# Substitutions in a minibinder against methylated-DNA--protein-cysteine methyltransferase

The target was methylated-DNA--protein-cysteine methyltransferase from Lamiinae.

Target sequence: MLKCAISKLTHEEYKKLRNFQVTYGVADSKFGKCCMALHGPQICFASFVNDAPSESVALQELKAQFPKASFTEDNTLIQAKAEVIFDDSLSREVEVLLKGTSFQIKVWEELVNLPRGSTCSYEDVAKALGNSKAVRAVANSVAKNKVAYLVPCHRVIKKGGGLGKYRSGPERKLRILKDEKALPFAKP

Starting binder: NEIEERLKKLYRIWRFLMRQFDKNFARAERLIRQGKGGSPEGKRLEEILETIFKKLFKVFMEIGALR

Every structure and every change in binding described here was predicted, not measured.

## Step 1: W14Y + F60R

The W14Y + F60R variant was predicted to gain affinity. On the binder's first helix, W14 had hydrogen-bonded to the backbone of target P184, and tyrosine reached the backbones of F185 and A186 as well. On the second helix, R60 lay against target L183, P184 and P188, as phenylalanine had, and added a hydrogen bond to the A186 backbone.

These bonds may have outweighed those that binder Y11 and R67 lost to target P188, though neither substitution could be credited alone. The variant became the baseline, the design to build on and compare against.

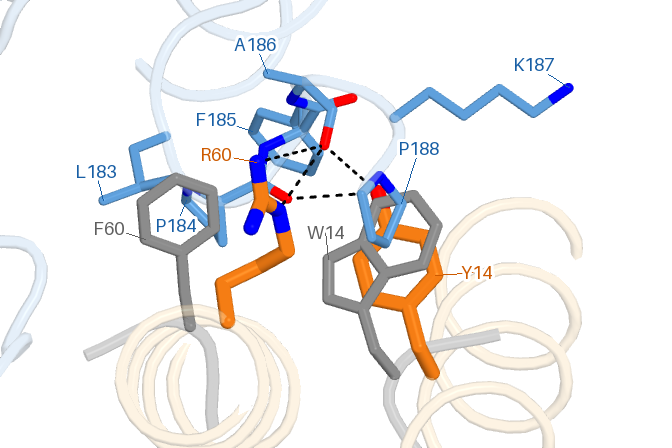
W14Y + F60R beside target L183 through P188, with old side chains gray, new ones orange and target residues blue. Dashes in these pictures mark polar contacts in a single prediction; the text goes by what most predictions agree on, which may be fewer bonds.

## Step 2: M18P + I32L + R60A

The binder was changed by M18P + I32L + R60A, and a large impairment in predicted binding followed. Of the arginine's target partners, A60 kept only L183. P18 lost methionine's contact with target F185, and proline, lacking a backbone NH, may also have distorted the first helix. L32 still met target E171, making it the least likely cause. The baseline stayed.

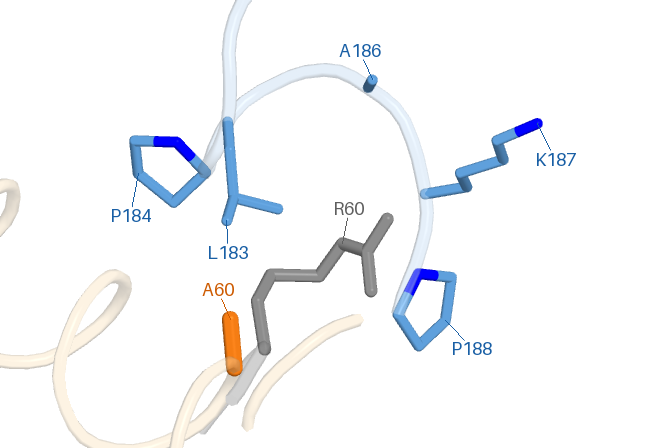
R60A with target L183, P184, A186, K187 and P188.

## Step 3: F21E + E50I

With F21E + E50I, the binder ranked far below the baseline in predicted binding. F21 had rested against target L174, K178 and F185, and E50 against target L163. The variant could not be placed reliably, so its contacts were unknown. One plausible cost was putting a carboxylate where a ring had covered a largely nonpolar surface. Neither substitution was kept.

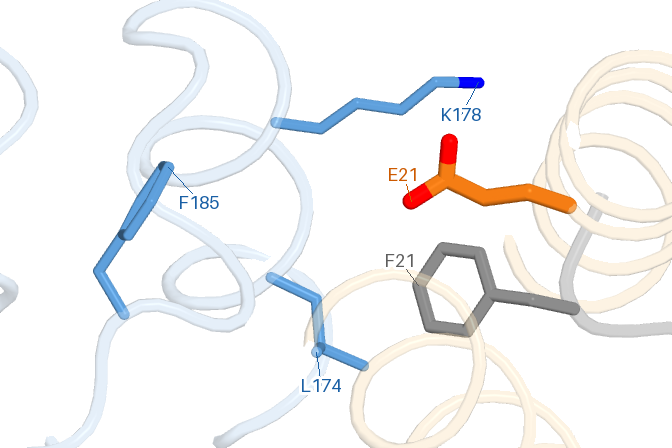
F21E with target L174, K178 and F185.

## Step 4: L49H + F57I

For L49H + F57I, the direction of predicted binding was steeply downward. In the baseline, L49 touched target L174, while F57 covered target I157, G160 and G161. Glycines leave backbone exposed for a flat ring to lie on, and branched isoleucine may have fitted poorly there. However, the modelled complex was uncertain, and the more polar H49 could also have contributed. The pair was dropped.

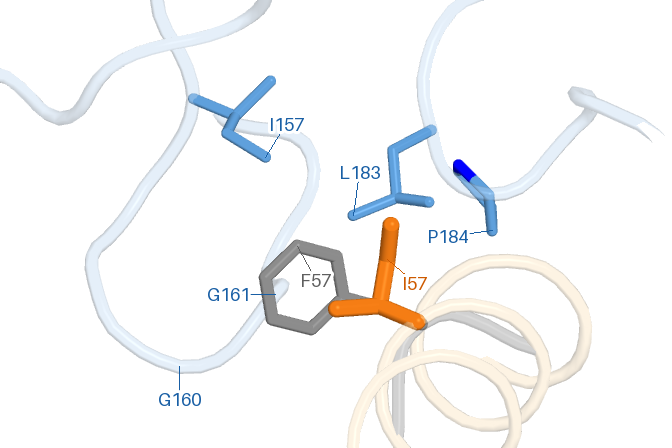
F57I, overlaid on the baseline's pose, near target I157, G160 and G161.

## Step 5: Y14L + F25H + F57S

For the Y14L + F25H + F57S variant, the modelled interface bound far worse. L14 had no hydroxyl to maintain tyrosine's bonds to the target backbone, and S57 no longer reached target I157 or G160. New hydrogen bonds, from H25 to target E171 and from S57 to target G161, apparently did not compensate. The baseline held.

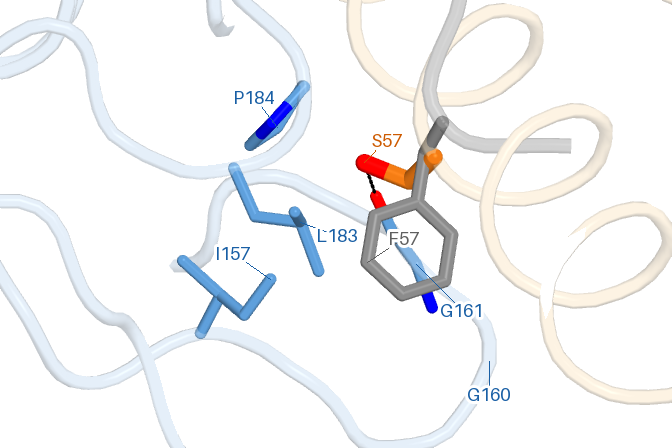
F57S with target I157, G160, G161, L183 and P184.

## Step 6: Y14L + M18W

The prediction for Y14L + M18W suggested essentially unchanged binding. L14 again gave up the backbone hydrogen bonds. One helical turn away, though, W18 bonded to the backbone of target P184 and leaned on A186 and K187. Tryptophan may therefore have taken over part of tyrosine's job. The baseline kept Y14 and M18.

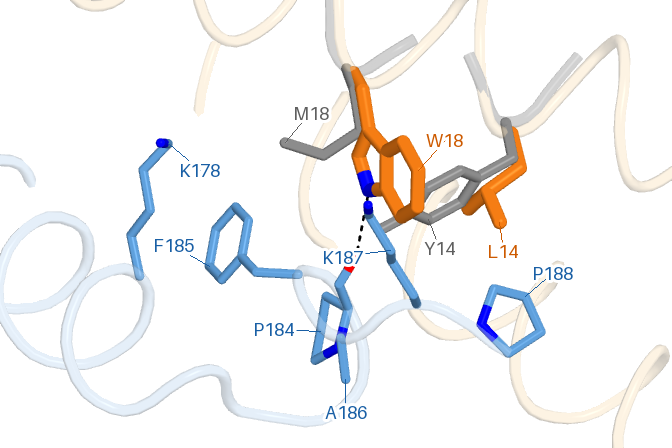
Y14L + M18W with target K178 and P184 through P188.

## Step 7: Y14E + M18Q

The Y14E + M18Q variant was expected to lose a great deal of affinity, and no dependable arrangement with the target emerged. Y14 had bonded to the target backbone and M18 had touched target F185. Glutamate cannot normally donate hydrogen bonds to backbone carbonyls, and both replacements offered less nonpolar surface, which might explain the loss. Both were discarded.

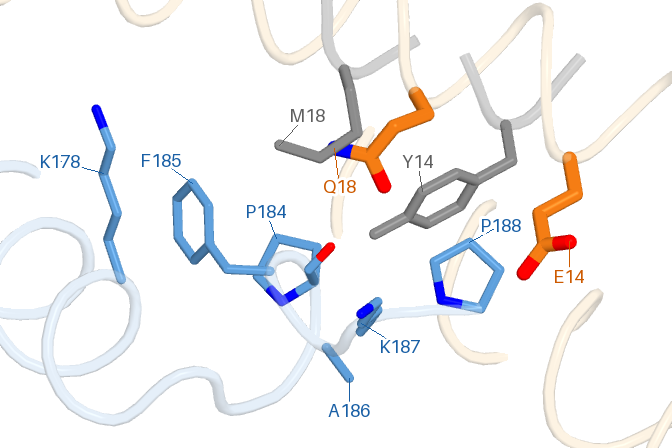
Y14E + M18Q with target K178 and P184 through P188.

## Step 8: Y14W + F53V

After Y14W + F53V, predicted binding was severely impaired. F53, on the second helix, had nestled among target I157, G161, L163, L174, L177, P184 and F185. Valine reached only P184, probably leaving this hydrophobic pocket underfilled. W14 touched target K187 and P188 but lacked tyrosine's backbone bonds, so the loss could not be assigned to V53 alone. The baseline remained.

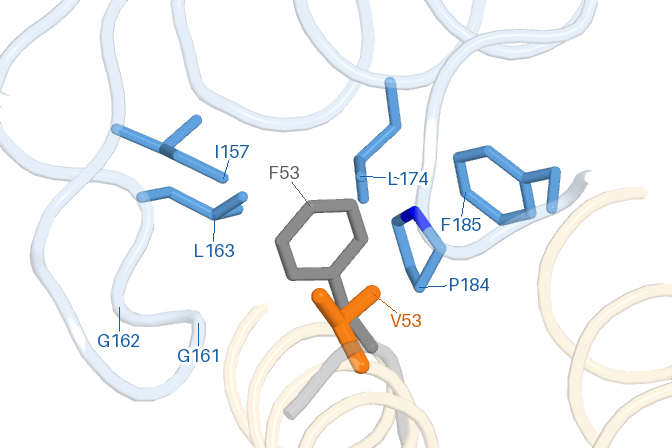
F53V among target I157, L163, L174, P184 and F185.

## Step 9: E46V + F53R + K58R

With E46V + F53R + K58R, computed binding fell far below the baseline's, and the binder's placement was unresolved. E46 had contacted target P170, and K58 had only grazed target G160. The likeliest problem was R53, since burying its charge in the hydrophobic pocket would be costly. None was carried forward.

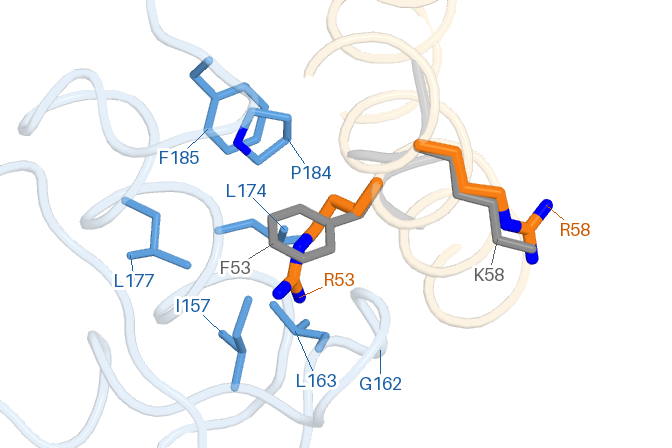
F53R + K58R, overlaid on the baseline's pose, with target I157, L163, L174, L177 and F185.

## Step 10: D22S + E50Q + F53Y

D22S + E50Q + F53Y sent predicted binding sharply downward, leaving no trustworthy structure to inspect. Serine removed the charge behind D22's salt bridge to target K178, glutamine neutralized a side chain beside target L163, and tyrosine added a hydroxyl that the pocket may not have accommodated. Their effects could not be separated, and the baseline stood.

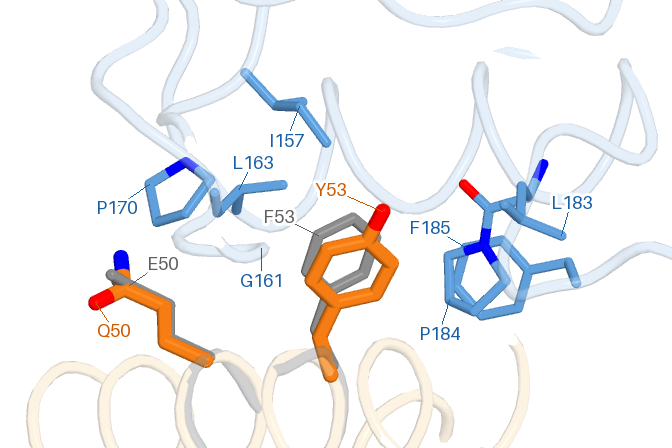
F53Y + E50Q, overlaid on the baseline's pose, with target I157, L163, P170, P184 and F185.

## Step 11: N1S + F25M + E50V

For N1S + F25M + E50V, the modelled interface bound about as well as the baseline's. Flexible M25 retained the ring's contacts with target E171 and R175 and added L174, which binder L49 stopped touching. V50 still met target L163, and binder position 1 had no lasting contact before or after. The substitutions appeared tolerated together, but were not adopted.

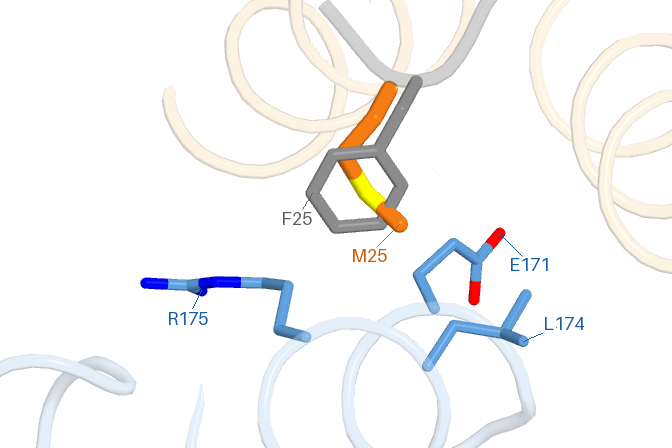
F25M with target E171, L174 and R175.

## Step 12: F53P + L56V + R60E

The calculation for F53P + L56V + R60E suggested far poorer binding and gave no reliable geometry. All three original side chains had touched target P184. Proline removed the pocket-filling ring and risked kinking the helix, valine shortened a nonpolar side chain, and glutamate could not donate arginine's hydrogen bond to target A186. Any of these could have mattered, and none was kept.

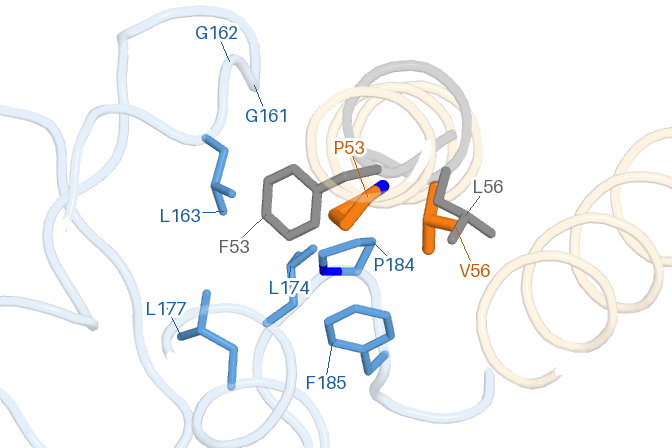
F53P + L56V, overlaid on the baseline's pose, with target L163, L174, L177, P184 and F185.

## Step 13: Y14W + F25M + A28F

The Y14W + F25M + A28F variant was predicted to gain affinity. W14 kept a hydrogen bond to the backbone of target P184 and spread across F185 through P188. M25 again reached target L174. F28 extended to target E171, which alanine had not steadily contacted, and binder R60 gained a bond to the backbone of target L183.

Broader coverage by the first helix was a reasonable explanation, although no substitution was tested alone. This variant became the baseline.

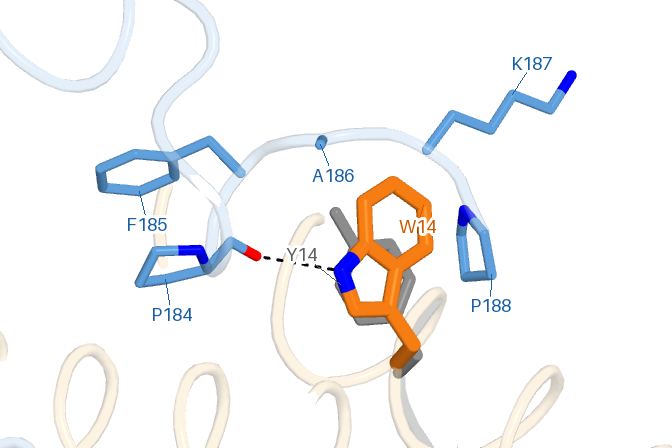
Y14W with target P184 through P188.

## Step 14: Y11M + F53I + R67H

Changing the binder by Y11M + F53I + R67H greatly impaired predicted binding. I53 remained in the pocket but lost target I157, L163 and L177, suggesting, as valine had, that hydrophobicity without the ring's reach was insufficient. M11 touched target K187 and P188, while H67 lost a marginal contact with P188. Binder W14 and R60 also lost hydrogen bonds to the target backbone. The variant was set aside.

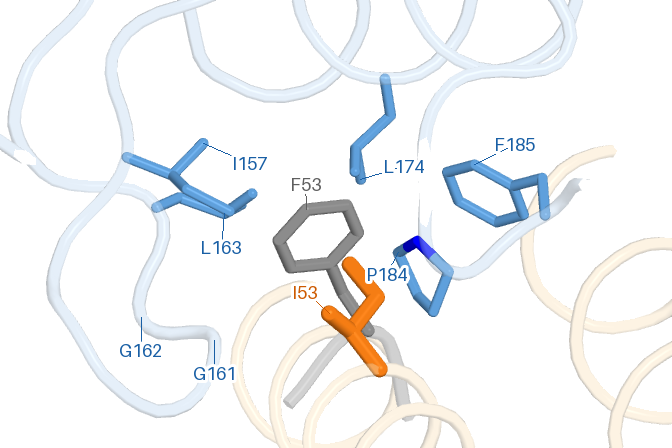
F53I among target I157, G161, L163, L174, P184 and F185.

## Step 15: R60H + R67Q

With R60H + R67Q, the binder ranked below the baseline in predicted affinity. H60 preserved the packing and the bond to target A186, but not the bond to L183, perhaps because histidine is shorter and has fewer donors. Q67 lost a glancing contact with target P188, and binder K54 left target G161. Both arginines were retained.

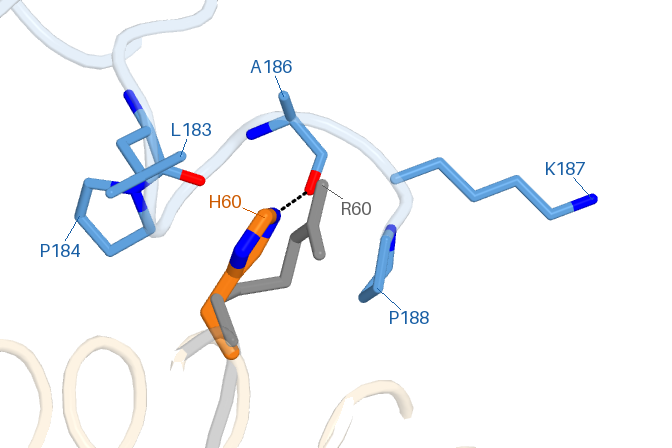
R60H with target L183, P184, A186, K187 and P188.

## Step 16: K9E + I32K

For K9E + I32K, predicted binding moved in no clear direction. K32 replaced isoleucine's packing against target E171 with a salt bridge, but also approached the positive target residues R172 and R175. Attraction and repulsion may have cancelled. Binder position 9 made no persistent contact either way, and the baseline was unchanged.

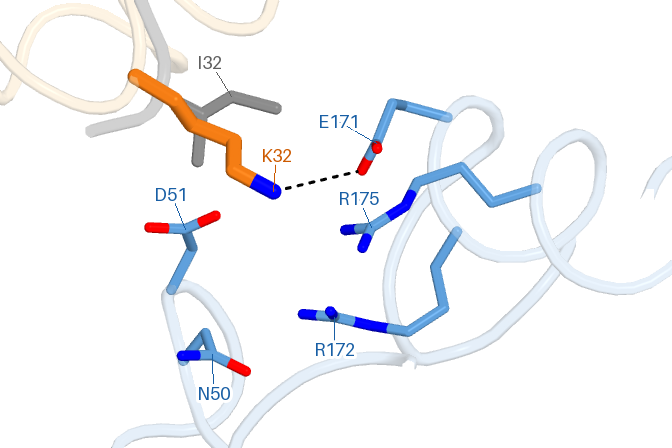
I32K with target N50, D51, E171, R172 and R175.

## Step 17: R27K + I32K + K55Q

For R27K + I32K + K55Q, the modelled interface bound much like the baseline's. Binder positions 27 and 55 did not steadily engage the target before or after. K32 again paired with target E171 near R172 and R175, supporting the idea that this salt bridge brought little net benefit. The substitutions were not kept.

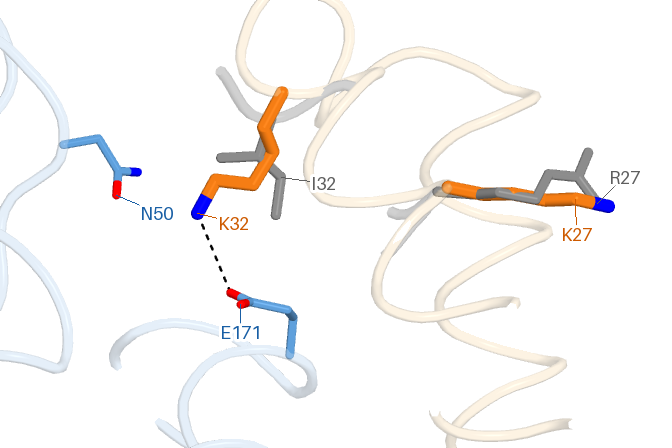
I32K + R27K with target N50 and E171.

## The resulting design: F25M + A28F + F60R

The best design came from step 13 and was predicted to bind far better than the start. Position 14 had returned to tryptophan, leaving F25M + A28F + F60R as the net change.

Final binder: NEIEERLKKLYRIWRFLMRQFDKNMARFERLIRQGKGGSPEGKRLEEILETIFKKLFKVRMEIGALR

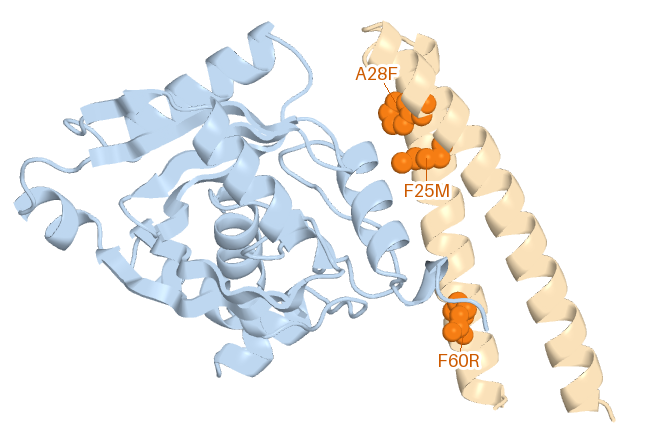
The final complex, with the target pale blue, the binder pale orange and the side chains changed by F25M + A28F + F60R as orange spheres.

## What the predictions favored

Above all, the predictions favored phenylalanine at binder position 53, in the target's hydrophobic pocket, supported by F57 over the glycine-rich loop and F21 against target L174 and F185. Every variant replacing one of these rings fared far worse, although each carried other substitutions too.

Along target L183 through P188, they favored side chains that combined packing with hydrogen bonds to the backbone: tryptophan or tyrosine at binder position 14, and arginine at 60. Near target E171, the preferred design had nonpolar M25 and F28, and it also retained the salt bridge from binder D22 to target K178.

The predictions argued against smaller or more polar replacements for the central rings, proline within the helices, and glutamate at binder positions 14, 21 or 60. A new salt bridge beside like charges on the target offered no clear predicted gain.